# Fitting a nanobody to a bacterial PIN domain

How does a binder grip a surface where greasy side chains lie among acids? Leucine and phenylalanine favor burial, while a carboxylate gives up its water reluctantly. This site, on a bacterial PIN domain-containing protein, presents both at once. None of our binders has been made or assayed: structures and outcomes alike are computed.

The target: MYILDTHTLLWFFDGDERLSSQAKDIIQTEDNVYVSIVSFWEIAIKQSIKKLELENSPSELITLAEQQAINILQISPKHLDMIKTLKKIHNDPFDRLIVAQAQCEDMTIITKDLTIPKYKVKILW

The starting nanobody: QLQLVESGGGLVQAGGSMRLSCAASRNVAHDVVGWHRQAPGKQRELVAKILLELTTYADSVKGRFTISRDNTKNTVYLQMNSLKVEDTAVYYCAAHRLMSEERYWGQGTQVTVSS

Numbering runs sequentially along each chain, without an antibody scheme. Initially, the binder's CDR1 loop meets target residues 13 to 15, CDR2 lies against the helix carrying target Glu60 and Leu64, and CDR3 reaches target Asp14 and the loop around target Glu55. Each step changes the parent, the best binder so far.

## 1. Leu51 to Ile

Does changing Leu51 to Ile hurt? No, predicted binding is essentially unchanged, and the parent stays. In CDR2, leucine rests against target Leu64, whereas isoleucine only grazes target Phe13, Asn56 and Leu64. Keeping the same hydrophobic bulk may be enough, despite the different branching.

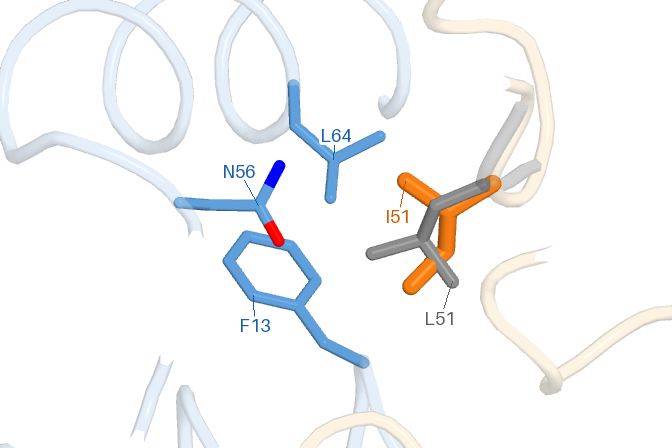
Leu51 to Ile, with the old side chain in gray, the new in orange, and target Phe13, Asn56 and Leu64 in blue. The close-ups each come from a single predicted structure, whose polar contacts are dashed; some don't hold up in repeat predictions, and the text doesn't count them.

## 2. Leu51 to Ile, Leu98 to Trp

Should we worry about combining Leu51 to Ile with Leu98 to Trp? Yes, binding is predicted to worsen, so neither is kept. The parent's Leu98, in CDR3, nestles against target Asp14 and Leu54. The variant cannot be placed reliably, leaving its contacts unknown. Since isoleucine alone is tolerated, suspicion falls on the bulky tryptophan or the combination.

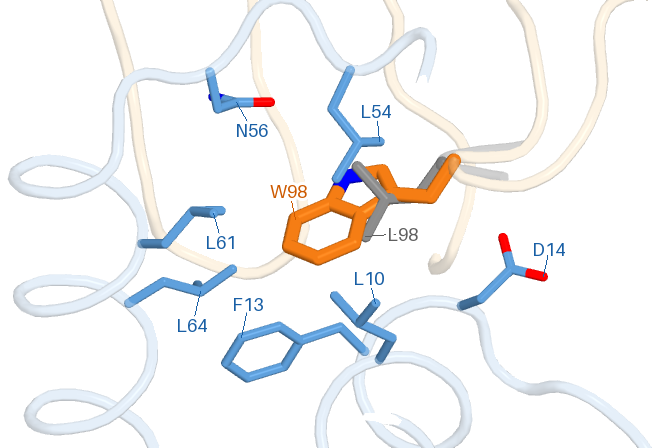
Leu98 to Trp, with target residues including Phe13, Asp14 and Leu54.

## 3. His96 to Arg

Is His96 to Arg bad news? No, good news: predicted binding rises, and this becomes the parent. The CDR3 histidine hardly reaches target Glu55. Arginine lies against it, forms a salt bridge with it, and hydrogen-bonds to the backbone of target Glu53. Binder Val32 and Lys49 also gain contacts with target Glu55. A longer, positive side chain plausibly suits this acidic loop.

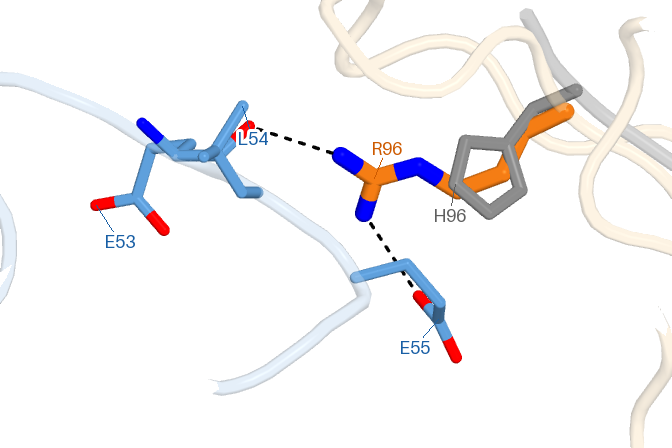
His96 to Arg beside target Glu53, Leu54 and Glu55.

## 4. Glu53 to Asp, Glu101 to Ala

What comes of changing binder Glu53 to Asp and Glu101 to Ala? No meaningful shift is predicted, and the parent stands. In CDR2, aspartate turns a marginal contact into a hydrogen bond with target Gln68. In CDR3, alanine removes a negative charge beside target Glu53 but gives up packing there. Gains and losses may cancel, or all may be small.

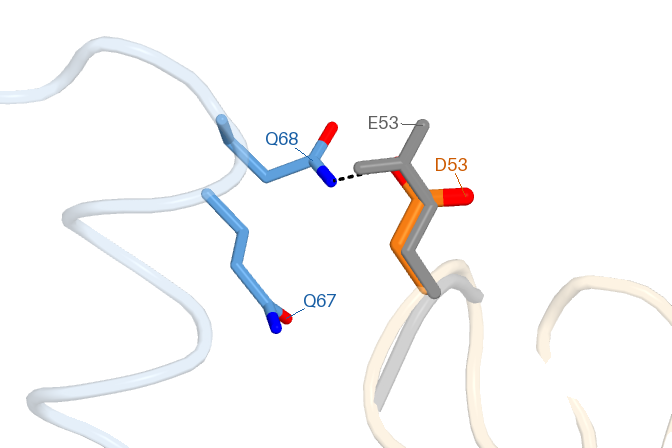
Binder Glu53 to Asp, with target Gln67 and Gln68.

## 5. Glu53 to Thr, Thr56 to Val

Which way does affinity move with binder Glu53 to Thr and Thr56 to Val? Upward, by prediction, and both carry forward. Where glutamate merely skims the helix, threonine fits against target Gln67 and hydrogen-bonds to it and to target Gln68. Valine exchanges a hydrogen bond to target Glu60 for packing. A short hydroxyl side chain looks well matched to the amides, though either change could supply the gain.

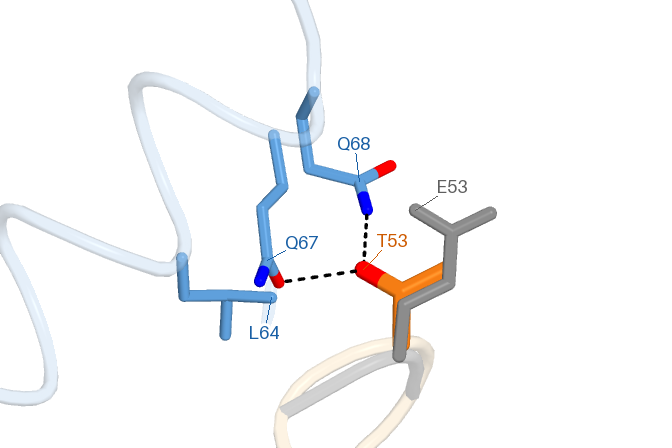
Binder Glu53 to Thr near target Leu64, Gln67 and Gln68.

## 6. Lys49 to Ser, Val56 to Asn

Suppose we change Lys49 to Ser and Val56 to Asn: does binding drop? Yes, it is predicted to drop, and we keep the parent. Lysine ties CDR2 to the backbone of target Glu55 and the charge of target Glu60; serine holds neither, probably being too short. Asparagine loses most of valine's contact with that same Glu60, so both changes may contribute.

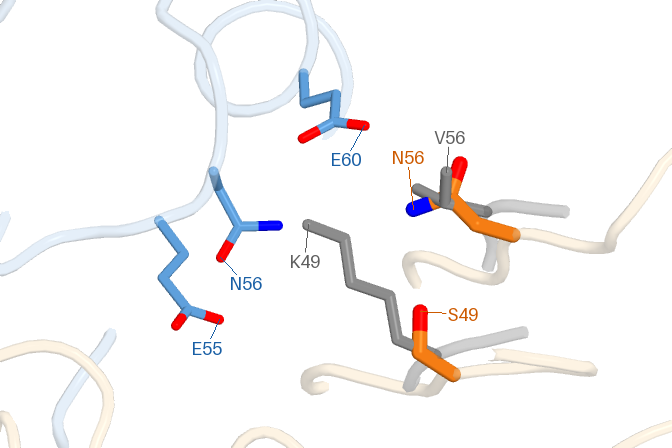
Lys49 to Ser and Val56 to Asn, with target Glu55, Asn56 and Glu60.

## 7. Arg96 to Lys, Met99 to Leu

Do Arg96 to Lys and Met99 to Leu hurt? No, they are predicted to help, and both enter the parent. Lysine keeps arginine's packing and its hydrogen bond to the target backbone, without the salt bridge to target Glu55. Leucine stays against target Leu10 and Asp14, lets go of target Trp11 and Leu54, and hydrogen-bonds to Asp14 through its own backbone. The less flexible leucine may seat CDR3 better, but we cannot divide the credit.

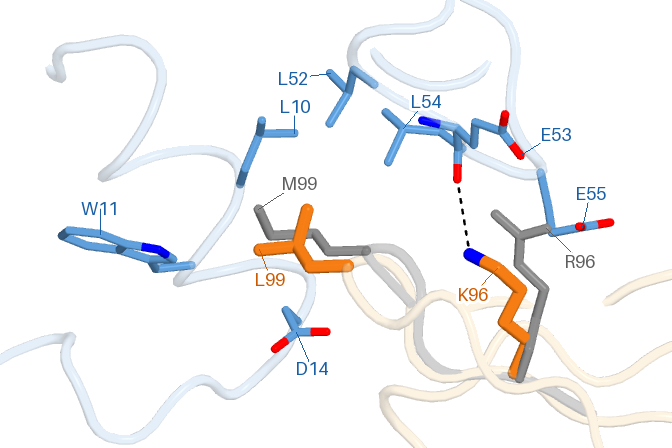
Arg96 to Lys and Met99 to Leu, with target residues including Leu10, Asp14, Glu53 and Glu55.

## 8. Leu51 to Gly

Should Leu51 to Gly make us nervous? Yes, binding is predicted to worsen greatly, so leucine stays. Glycine has no side chain to lay against target Leu64, and no trustworthy bound arrangement emerges. Recall that isoleucine is tolerated here: the position probably needs hydrophobic bulk, whether to cover the target or to steady CDR2.

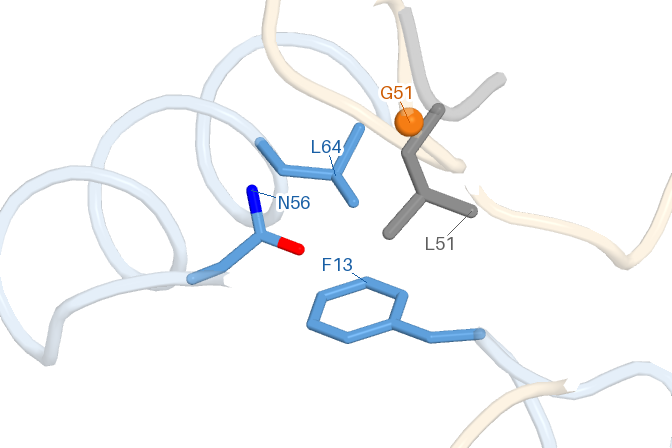
Leu51 to Gly, laid onto the parent's pose, with target Phe13, Asn56 and Leu64.

## 9. Leu52 to Arg, Thr53 to Gln

Do binder Leu52 to Arg and Thr53 to Gln spell trouble? Yes, predicted binding suffers, and both are dropped. Leucine touches target Phe13 and Leu64. Arginine retains the latter contact and hydrogen-bonds to the backbone of target Phe12 and Phe13, but binder His30 loses its bonds to the target backbone. Glutamine also forfeits threonine's bonds to target Gln67 and Gln68. The new bonds apparently fail to repay these losses.

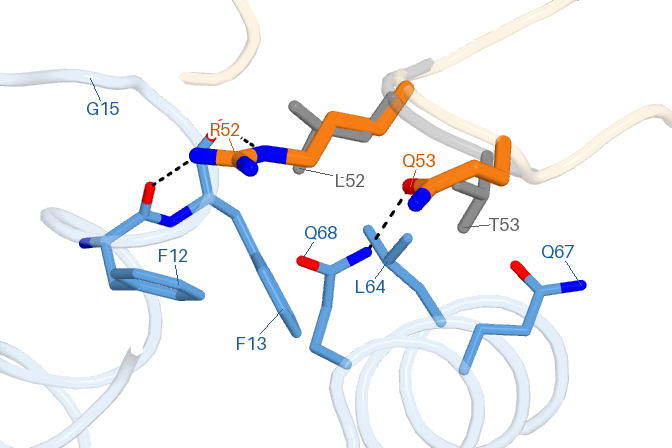
Binder Leu52 to Arg and Thr53 to Gln, with target residues including Phe12, Phe13, Gln67 and Gln68.

## 10. Thr53 to His

What is the outcome of Thr53 to His? A reduction in predicted binding, so threonine remains. Histidine only brushes target Leu64, Gln67 and Gln68, and the hydrogen bonds to both glutamines disappear. Its ring can donate and accept such bonds, so this lone change suggests that geometry matters as well as polarity.

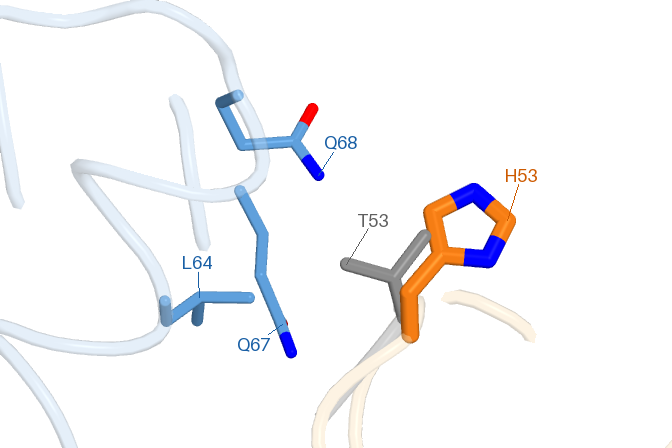
Thr53 to His beside target Leu64, Gln67 and Gln68.

## 11. Leu54 to Thr

Where does affinity go with binder Leu54 to Thr? Downward, as modelled, and the parent is retained. This CDR2 leucine spreads across target Glu60, Thr63 and Leu64. Threonine still offers a hydrogen bond to target Gln67, but covers only Leu64. It is probably too small to span this face of the helix.

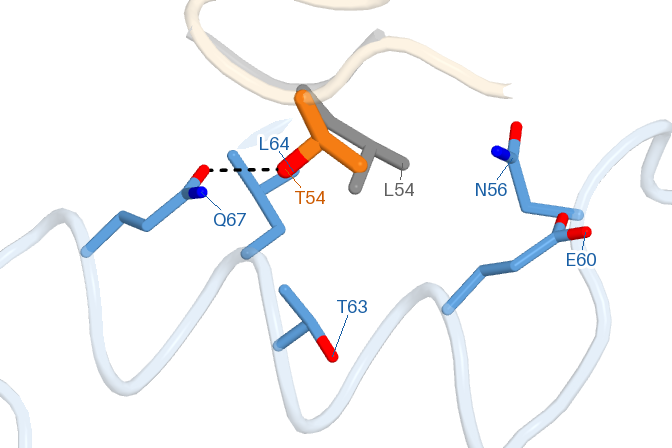
Binder Leu54 to Thr, with target residues including Glu60, Thr63, Leu64 and Gln67.

## 12. Thr53 to Gln, Arg97 to Gln

If we introduce Thr53 to Gln and Arg97 to Gln, is binding expected to fall? Yes, a fall is predicted, and neither carries forward. Binder Gln53 leans on target Gln67 without threonine's hydrogen bonds. In CDR3, Gln97 keeps the bond to the backbone of target Asp14 but, being neutral, loses the salt bridge. Either loss could account for the result.

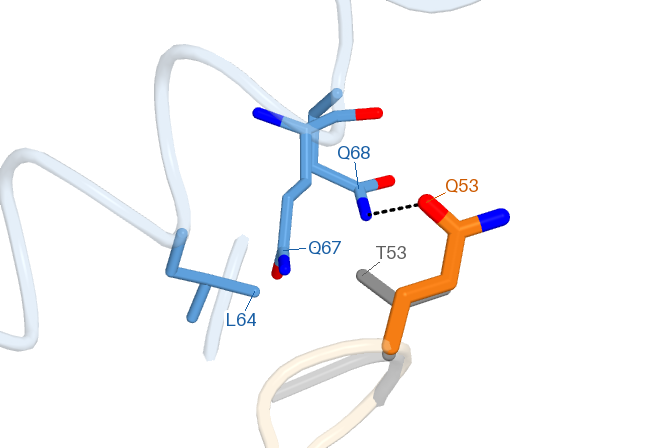
Thr53 to Gln near target Leu64, Gln67 and Gln68.

## 13. Leu54 to Tyr, Val56 to Lys

Is there harm in binder Leu54 to Tyr with Val56 to Lys? No, computed binding is about the same, and the parent stays. Tyrosine reproduces leucine's contacts along the target helix, while lysine replaces valine's packing against target Glu60 with a salt bridge. That bridge may add little because binder Lys49 already pairs with this acid in the parent.

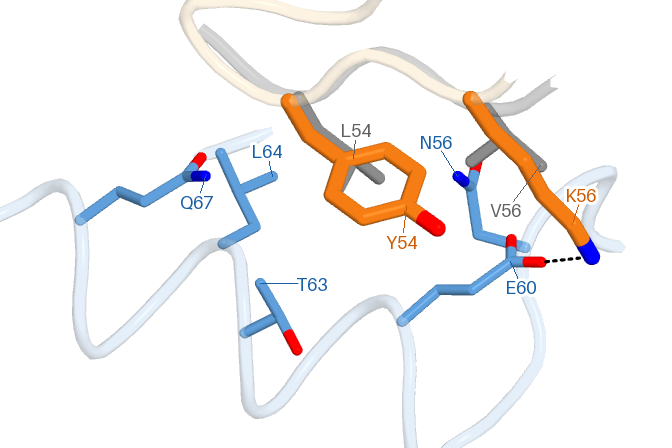
Binder Leu54 to Tyr and Val56 to Lys, with target residues including Glu60, Thr63 and Leu64.

## 14. Leu98 to Trp, Arg103 to Ser

Need we fear Leu98 to Trp with Arg103 to Ser? Yes, binding is predicted to be far worse, and both are discarded. Tryptophan keeps leucine's packing partners, adds target Leu10 and Leu61, and hydrogen-bonds to target Asn56, yet the backbone bond to target Asp14 is gone. Serine abandons arginine's salt bridge to target Glu55. Extra contact seems a poor substitute for these CDR3 anchors, though their separate costs are unknown.

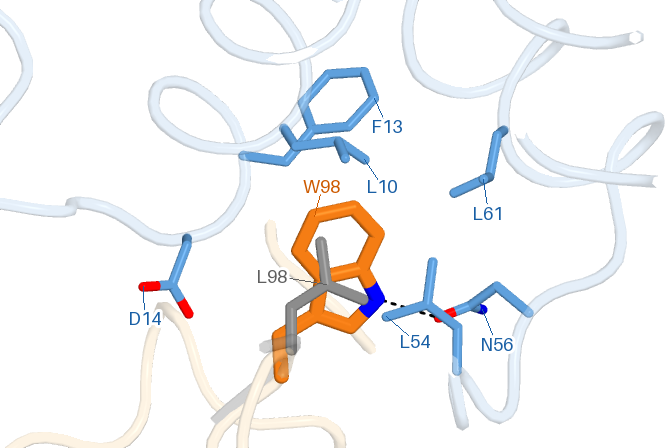
Leu98 to Trp among target Leu10, Phe13, Asp14, Leu54, Asn56 and Leu61.

## 15. Leu52 to Lys, Leu99 to Thr

Are binder Leu52 to Lys and Leu99 to Thr bad news? Yes, predicted binding suffers severely, so both leucines stay. Lysine holds target Phe13 but loses target Leu64; threonine still bonds to target Asp14 but trades target Leu10 for target Leu54. Binder His30 and Leu54 lose hydrogen bonds too. Putting polar groups into two greasy contacts may unsettle the wider interface.

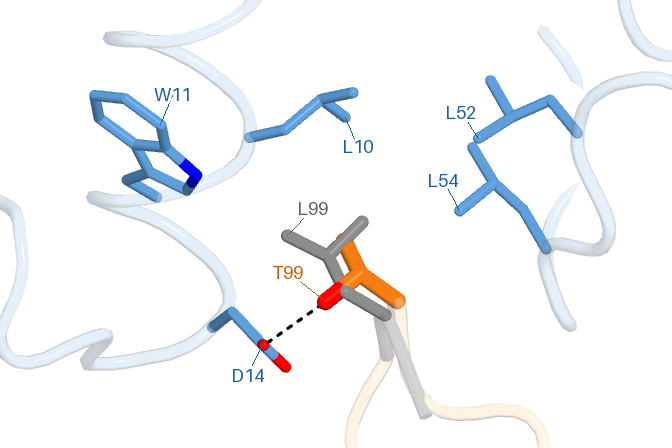
Leu99 to Thr, with target Leu10, Trp11, Asp14, Leu52 and Leu54.

## 16. Val32 to Ile, Thr55 to Pro

What follows from Val32 to Ile and Thr55 to Pro? No appreciable shift in predicted binding, and no new parent. In CDR1, isoleucine sits against target Glu55 as valine does, and binder position 55 has no lasting target contact either way. Binder Arg97 gains a bond to the backbone of target Gly15 while binder Lys49 loses its salt bridge, perhaps an even exchange.

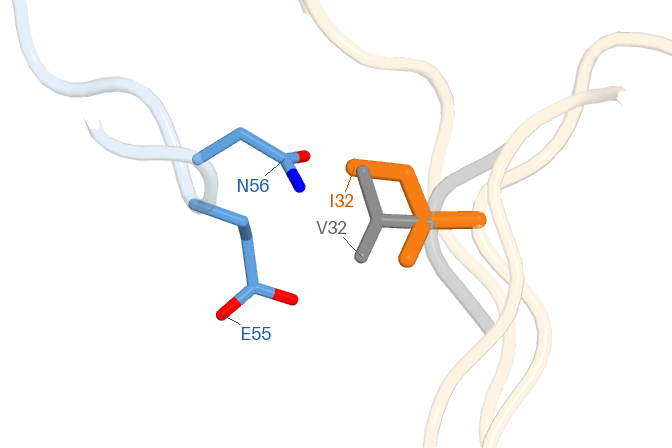
Val32 to Ile beside target Glu55 and Asn56.

## 17. Glu101 to Thr

In which direction does Glu101 to Thr move affinity? Upward, the prediction says, and the change is kept. Neither CDR3 side chain touches the target steadily, so contacts do not explain it. Removing a negative charge near an acidic surface might help, but alanine here brings no gain in step 4, albeit in another parent and alongside another change.

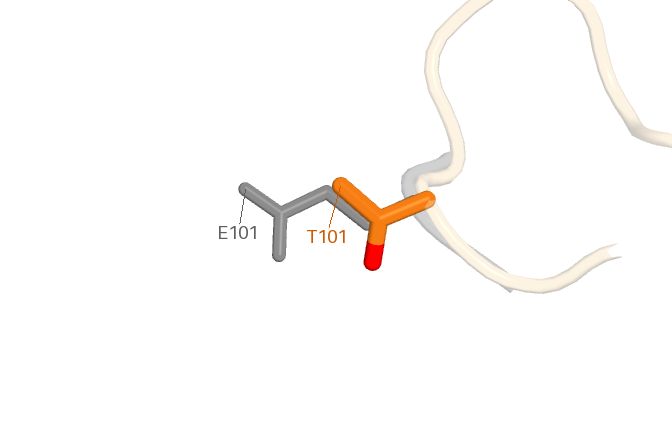
Glu101 to Thr, with no target residue close enough to be drawn.

## What does this target want?

Step 17 gives the best design overall, predicted to bind far better than the start. Its net changes are Glu53 to Thr, Thr56 to Val, His96 to Lys, Met99 to Leu and Glu101 to Thr.

Its sequence: QLQLVESGGGLVQAGGSMRLSCAASRNVAHDVVGWHRQAPGKQRELVAKILLTLTVYADSVKGRFTISRDNTKNTVYLQMNSLKVEDTAVYYCAAKRLLSTERYWGQGTQVTVSS

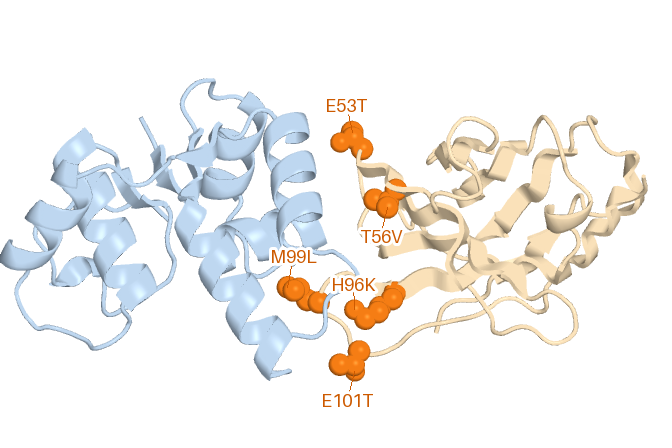
The final complex, with the target in pale blue, the binder in pale orange and side chains that differ from the start as orange spheres.

The predictions favor hydrophobic bulk in CDR2 over target Phe13 and Leu64: leucine or isoleucine at binder position 51, leucine at 52, and leucine or perhaps tyrosine at 54. Around these, they favor binder Thr53 for the target's glutamines, Lys49 and Val56 for target Glu60, and CDR1's His30 bonded to the target backbone.

In CDR3, they favor leucines at 98 and 99 with their backbones bonded to target Asp14, positive side chains at 96, 97 and 103 facing the target's acids, and threonine over glutamate at 101.

They argue against glycine at binder position 51, histidine at 53 and threonine at 54. Less directly, from paired changes, they caution against positive charge at 52, glutamine at 53, tryptophan at 98, threonine at 99, and removing the charge at 49, 97 or 103. Whenever a change adds a contact, ask which existing ones it costs.